# Shaping a minibinder for bacterial GrpE

GrpE is a bacterial protein that helps the chaperone DnaK exchange its bound nucleotide. The site considered here is mostly helical, with hydrophobic side chains interspersed among charged and polar ones.

Target sequence: MENDSTQTEEKDIAQQDDQTQNQEQENTLEQEDYQKKYQELQENYVRVHADFENTKKRLERDKYQALEYAYEKIARDLLPILDTLEKALESAKDAQSSEAIAQGLELTIENLHKVLAKHGIEAIKCDEKFDPNIHDAIMQVPSDQKEDGDIVQVLQKGYKYKERVLRPAMVSIAKN

Starting binder, 77 residues: GDSPELKKAKMKMYMFVNLIRLYKKYGDNPEIREFLEEIMDLLRDPDAEELEEMAREIVDDPEALEEFLREMEEYFQ

Folding the sequences together gives this model.
Amino acid sequence: MENDSTQTEEKDIAQQDDQTQNQEQENTLEQEDYQKKYQELQENYVRVHADFENTKKRLERDKYQALEYAYEKIARDLLPILDTLEKALESAKDAQSSEAIAQGLELTIENLHKVLAKHGIEAIKCDEKFDPNIHDAIMQVPSDQKEDGDIVQVLQKGYKYKERVLRPAMVSIAKN
Amino acid sequence: GDSPELKKAKMKMYMFVNLIRLYKKYGDNPEIREFLEEIMDLLRDPDAEELEEMAREIVDDPEALEEFLREMEEYFQ
């Protein structure tokens, strides 16, 4: 790509009527050629800049998706650890050996859930109503206090990362 | 059986071992490092300092780590 200025053609010397007419035609053609080259350079610059901006946006999106995937993966790796905490709490309650230790474990679990929620990792809510999208009914039990099909007990907590269910809550449901 | 204090200590040790493993696995990302440190801070009190040191020693010894995880899996089964 020659971006040479066509300005020198306007400085050409010595002119006759025929040479002047030829010189004016040559200057016009060179000026039109320079304008075309300039327009092509402008178009190429705009295209390269647009390509760069598109590439930048794609890389930013890829970085975000990779970070989201990493958080989801580490959240899944945390689930067994959370389960062990819950089992330790239930063991402390069943033994009735120290209310202070059970209360301390409960507070630790609550604070841990707050930290997890701050980062988008939340326990699945197990209110009265069963929802097959987020709960897994693995046992049916009779219950005087619950309507048929309502959740009776949470057997294993489920978790989600933002809008994605990592693991459904395992529950028992009433069958009367 | 184990006393409630011993059960709590084993639980904290198990948590530290696994969090330190996750920190080594994912800790290149500063946001993940901060997240894991925030969780570990919930477990850090004066009584837990020795447990965290022991957990770091366990994680750095592959044979000790394998045995520890096997024992804790059975313990919390």

The site spans the target's L67 to A88 and T108 to I121, and the binder faces it mainly with its first two helices. All structures and outcomes here are computed predictions, with nothing measured. Each variant makes one change to the working design, the best binder so far, and is compared with it.

## 1. L42V

What happens when the binder's L42, which rests on the target's N111 and L112 from helix 2, becomes a smaller valine?

The change is computed to be favorable and enters the working design. V42 keeps both partners, while the binder's I32 loses the target's Y71. The shorter side chain may fit more comfortably, but the contacts do not explain the gain.

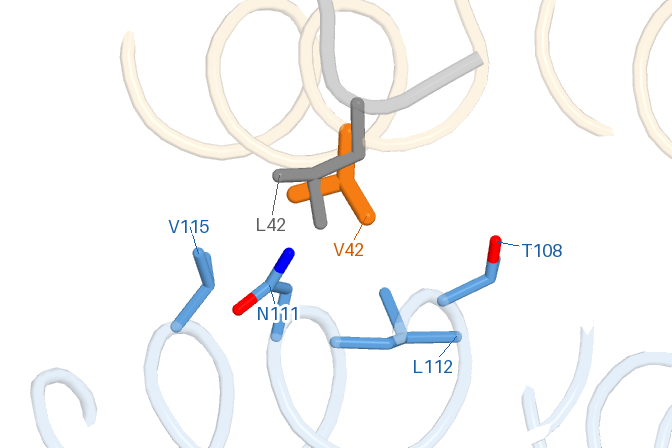
L42V beside the target's N111 and L112, with the old side chain gray, the new one orange and target residues blue. Each close-up shows one of several predicted models, with close polar atoms joined by dashes; the text goes by what most predictions agree on, which may be fewer bonds.

## 2. L22A

The binder's L22, in helix 1, lies against the target's D77 and L78. How does alanine compare?

It is computed to be unfavorable, so leucine stays. A22 touches the target's I74 instead of either former partner. A lone methyl group probably cannot fill the space that leucine occupies.

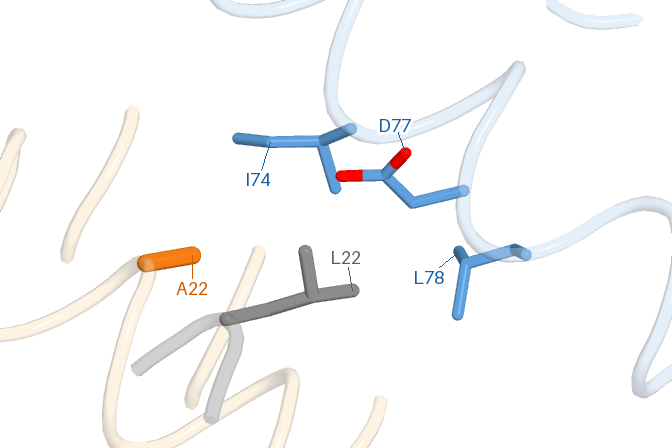
L22A with the target's I74, D77 and L78.

## 3. M15Y

What does tyrosine do in place of the binder's M15, which meets the target's I81 and L85 from helix 1?

The computed outcome is essentially unchanged, and methionine is retained. Y15 keeps I81 but loses L85. The ring's broad surface may compensate for the reach of flexible methionine.

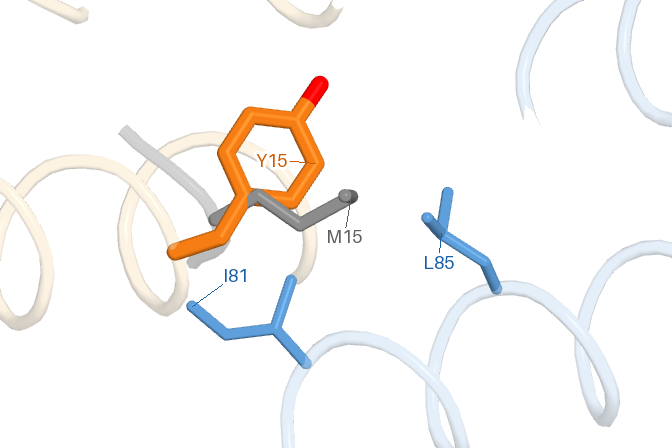
M15Y with the target's I81 and L85.

## 4. F35N

The binder's F35, in helix 2, sits among the target's Y71, L78, L116 and H119. What follows from a change to asparagine?

This is computed to be strongly unfavorable and is set aside. The binder no longer has a reliably predicted placement, so new contacts cannot be described. A small polar amide presumably leaves this largely hydrophobic pocket underfilled.

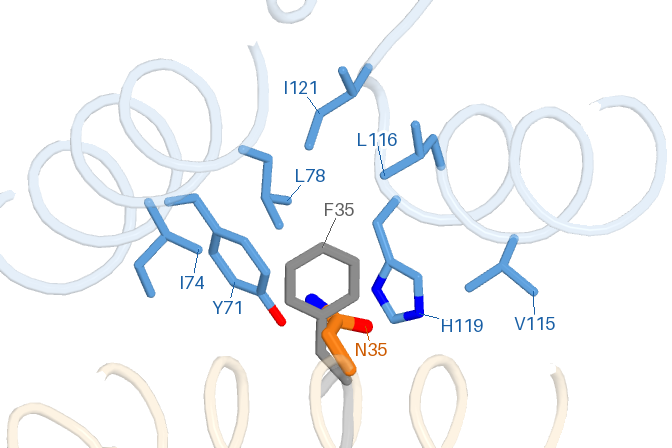
F35N laid onto the earlier design's pose, with the target's Y71, L78, L116 and H119.

## 5. E31K

How does the design respond to reversing the charge of its E31, a helix 2 residue that only grazes the target's L67 and Y71?

The reversal is computed to be unfavorable, and glutamate remains. K31 makes the same marginal contact, so packing offers no explanation. The positive charge itself may be unwelcome here.

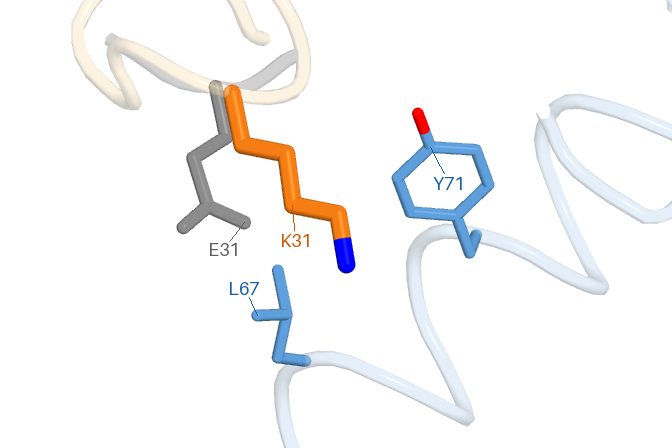
E31K with the target's L67 and Y71.

## 6. K7F

Early in helix 1, the binder's K7 forms a hydrogen bond with the target's S91. What if it becomes phenylalanine?

The substitution is computed to be favorable and joins L42V in the working design. F7 lies against the target's A88 and I101. Farther along, the binder's K25 gains a salt bridge, and its Y26 a hydrogen bond, with the target's D77. Covering nonpolar surface plausibly outweighs the lost bond to S91, though these distant adjustments may contribute.

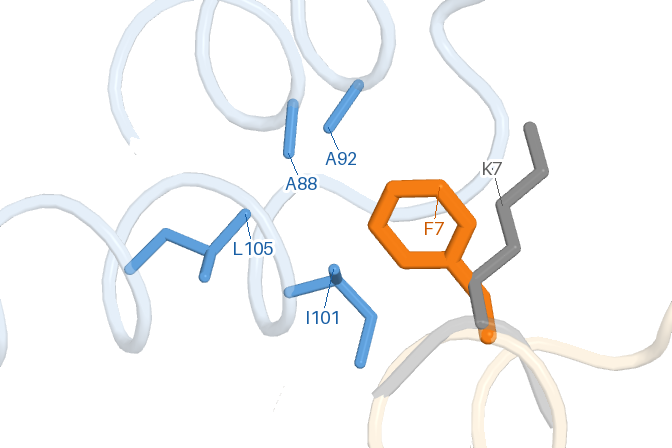
K7F with the target's A88 and I101, the old binder laid onto the new pose.

## 7. E31I

What is the effect of isoleucine at the binder's E31, which skims the target's L67 and Y71?

It is computed to be neutral and is not adopted. I31 makes fuller contact with both residues, but the binder's neighboring I32 loses L67, so the effects may cancel. Since removing the negative charge is tolerated, the earlier penalty seems specific to lysine.

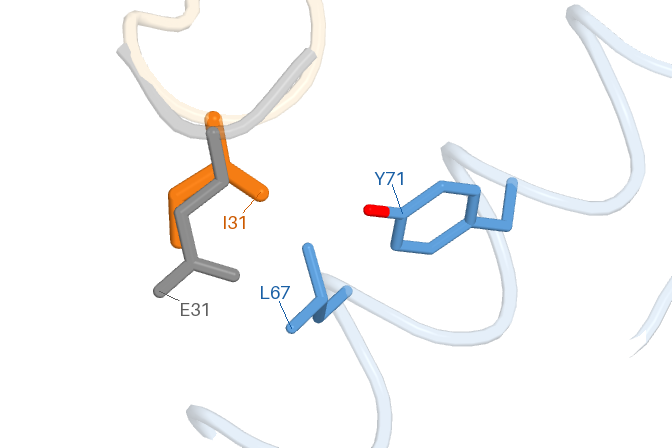
E31I with the target's L67 and Y71.

## 8. L19K

The binder's L19, in helix 1, just brushes the target's L78. How does lysine fare there?

The prediction hardly moves, and leucine is kept. K19 has no consistent target partner, and nearby packing reshuffles, with some contacts gained and others lost. At this peripheral position, the flexible side chain can probably turn its charge toward water.

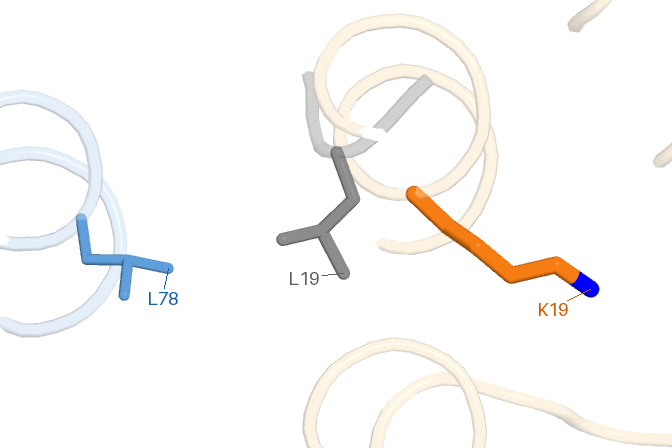
L19K with the target's L78.

## 9. F76M

From helix 4, the binder's F76 leans on the target's T84 and A88. What does a change to methionine bring?

The result is computed to be unfavorable, leaving phenylalanine in place. M76 retains T84 but not A88, and the binder's M11 loses the target's L85. A broad, rigid ring likely covers this surface better than a slender chain.

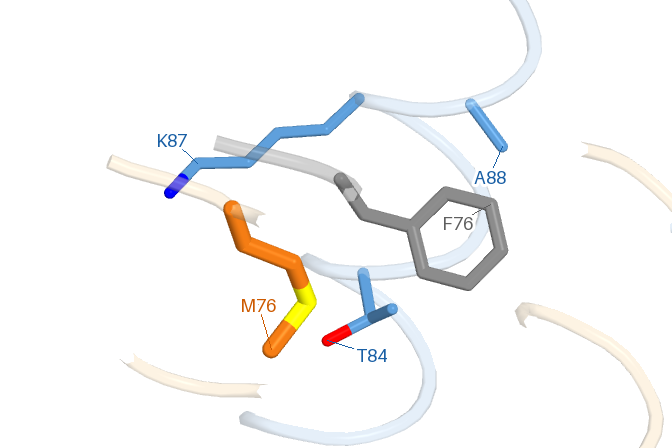
F76M with the target's T84, K87 and A88.

## 10. N18I

What comes of placing isoleucine at the binder's N18, which touches the target's I81 from helix 1?

This variant is computed to be favorable and becomes the working design. I18 still meets I81, now with a nonpolar side chain. The binder's L19 also reaches I81, its L22 gains the target's I74, and its Y14 shifts from the target's T84 to P80. The binder's K25 and Y26 lose their polar bonds to the target's D77, suggesting that better hydrophobic matching matters more than those bonds.

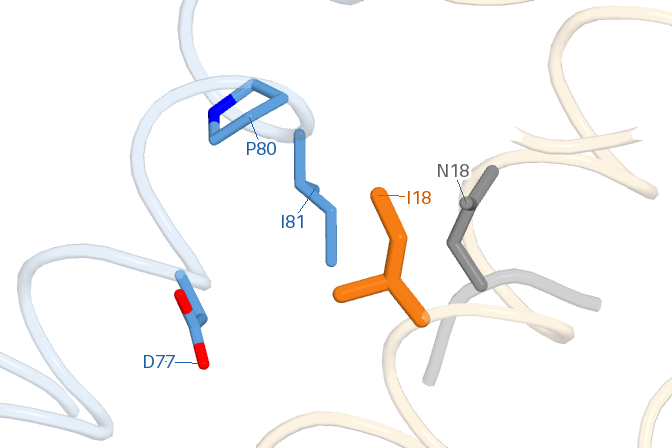
N18I with the target's D77, P80 and I81.

## 11. I39K

The binder's I39, in helix 2, nestles against the target's L78 and L112. What does lysine do here?

It is computed to be highly unfavorable and is discarded. The position of the binder on the target becomes uncertain. Unlike position 19, this one probably forces lysine's charge between hydrophobic side chains, away from water.

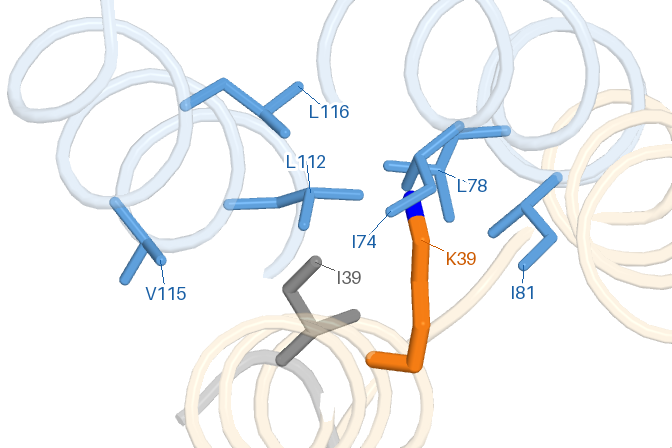
I39K laid onto the earlier design's pose, with the target's L78 and L112.

## 12. I32E

How does glutamate compare with the binder's I32, which contacts the target's L67, Y71 and I74 from helix 2?

The change is computed to be unfavorable by a wide margin, so isoleucine stays. E32 makes only glancing contact with the target's A70 and I74, and the binder's Y26 loses A70. A carboxylate is likely a poor match for this nonpolar patch, and it appears to unsettle neighboring packing too.

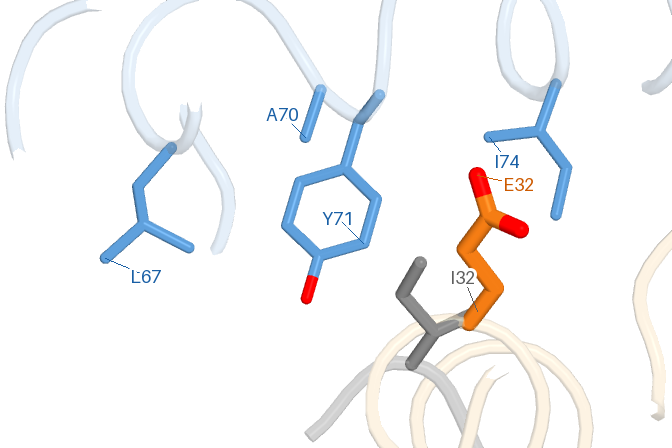
I32E with the target's L67, A70, Y71 and I74.

## 13. Y26L

Near the end of helix 1, the binder's Y26 covers the target's A70 and I74. What happens with leucine?

Leucine is computed to be markedly unfavorable and is not carried forward. L26 holds on to I74 but loses A70. Hydrophobic character alone seems insufficient without the reach and flat face of tyrosine's ring.

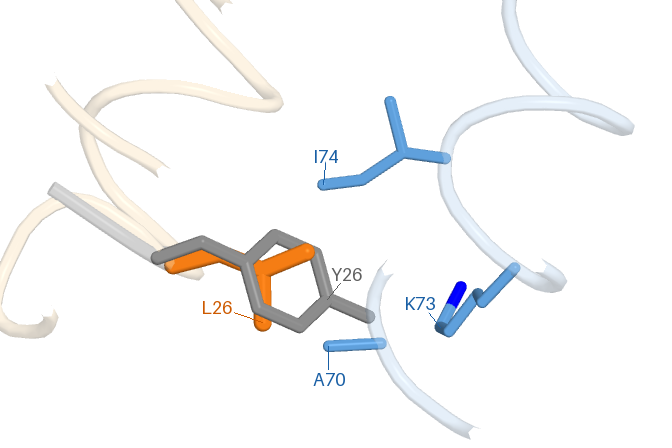
Y26L with the target's A70, K73 and I74.

## 14. L19Y

In the working design, the binder's L19 now rests on the target's I81. What if it becomes tyrosine?

This is computed to be unfavorable, and leucine remains. Y19 scarcely reaches I81, while the binder's L43 gains that contact and its M11 loses the target's A88. A rigid ring may be harder to accommodate than flexible lysine, although lysine was tried before N18I.

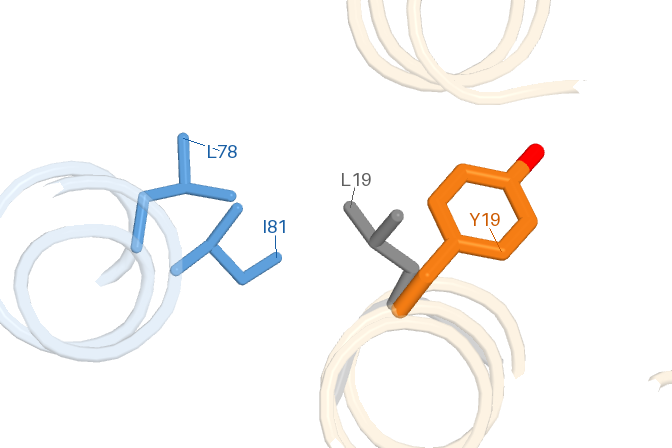
L19Y with the target's L78 and I81.

## 15. Q77E

The binder's final residue, Q77, forms a hydrogen bond to the target's K87 through its backbone. What difference does glutamate make?

The computed difference is negligible, so glutamine stays. E77 keeps the same bond and adds no salt bridge. A backbone interaction would be expected to depend little on the side chain.

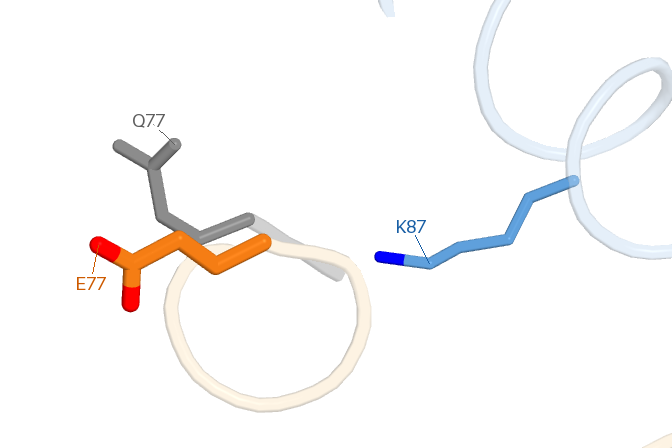
Q77E with the target's K87.

## 16. Y26V

How does valine behave in place of the binder's Y26, which spans the target's A70 and I74?

It is computed to be strongly unfavorable, and tyrosine is retained. Like leucine, V26 keeps only I74, even though the binder's I32 picks up A70. Both results suggest that a shorter aliphatic side chain cannot replace the ring.

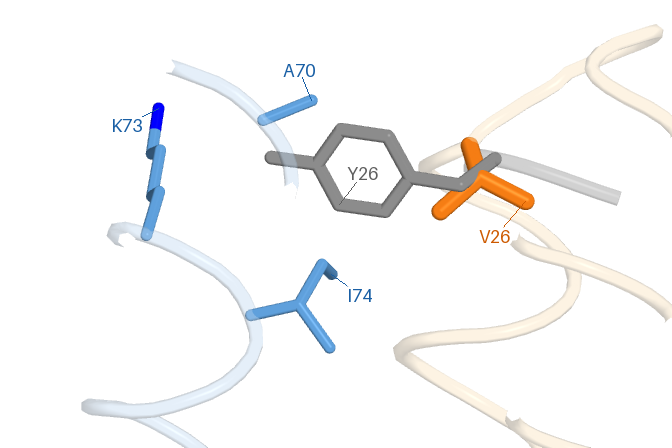
Y26V with the target's A70, K73 and I74.

## 17. F35I

The binder's F35 is now surrounded by the target's Y71, L78, V115, L116, H119 and I121. What does isoleucine do in this setting?

The variant is computed to be severely unfavorable and is dropped. As with asparagine, no dependable binding arrangement emerges. Because isoleucine is nonpolar too, the pocket probably depends on the size and shape of the aromatic ring.

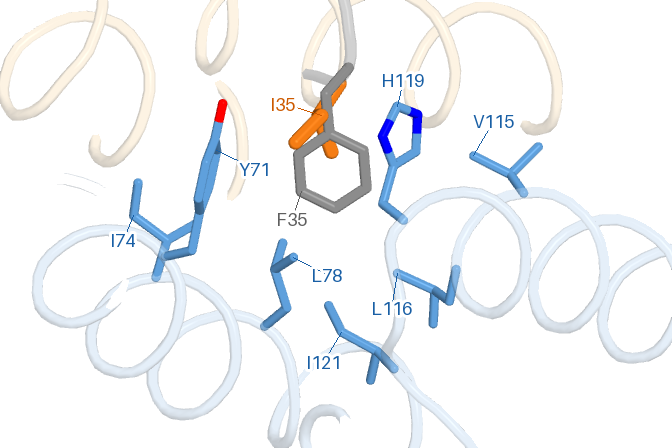
F35I laid onto the earlier design's pose, with the target's Y71, L78, V115, L116, H119 and I121.

## 18. N29D

What is the effect of aspartate at the binder's N29, a loop residue in faint contact with the target's L67?

It is computed to be neutral, leaving the working design as it is. D29 remains at the fringe of L67, where its charge probably stays exposed to water.

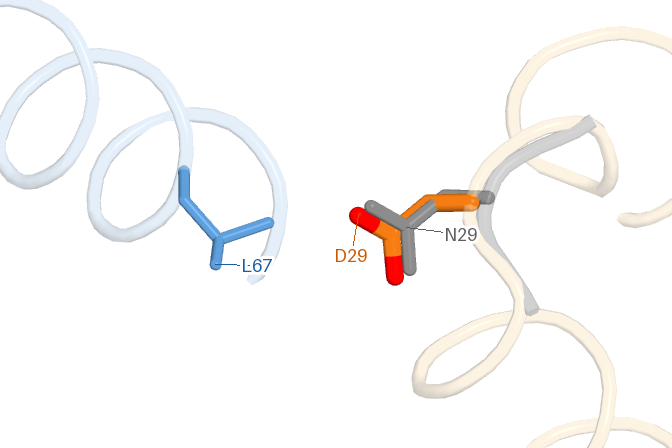
N29D with the target's L67.

## What GrpE wants from a binder

The best design carries K7F+N18I+L42V. It is computed to be far more favorable than the start, and its interface is predicted with confidence.

Final sequence: GDSPELFKAKMKMYMFVILIRLYKKYGDNPEIREFLEEIMDVLRDPDAEELEEMAREIVDDPEALEEFLREMEEYFQ

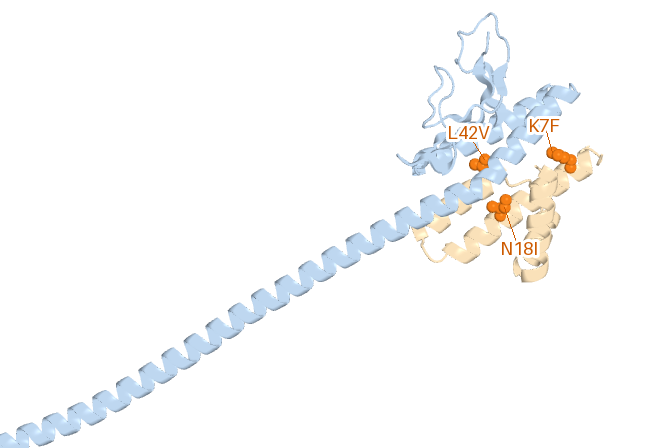
The whole final complex, with the target pale blue, the binder pale orange and the side chains that differ from the start as orange spheres.

The predictions favor a hydrophobic face built around the binder's F35, whose ring sits among the target's Y71, L78, V115, L116, H119 and I121. The binder's Y26, I32 and I39 also carry the interface. Tyrosine is preferred over the target's A70 and I74, while the two isoleucines suit the nonpolar surfaces around the target's Y71 and L112.

Elsewhere on the binder, the predictions favor phenylalanine at 7 and 76, near the target's A88 and T84, and isoleucine at 18 against its I81. Leucine is preferred to alanine at 22, and valine to leucine at 42. Binder positions 15, 19, 29, 31 and 77 each tolerate a substitution without a predicted gain, though tyrosine at 19 and lysine at 31 are disfavored. Above all, the predictions argue against replacing the rings at binder positions 26 and 35 with smaller side chains, and against putting charges at 32 or 39.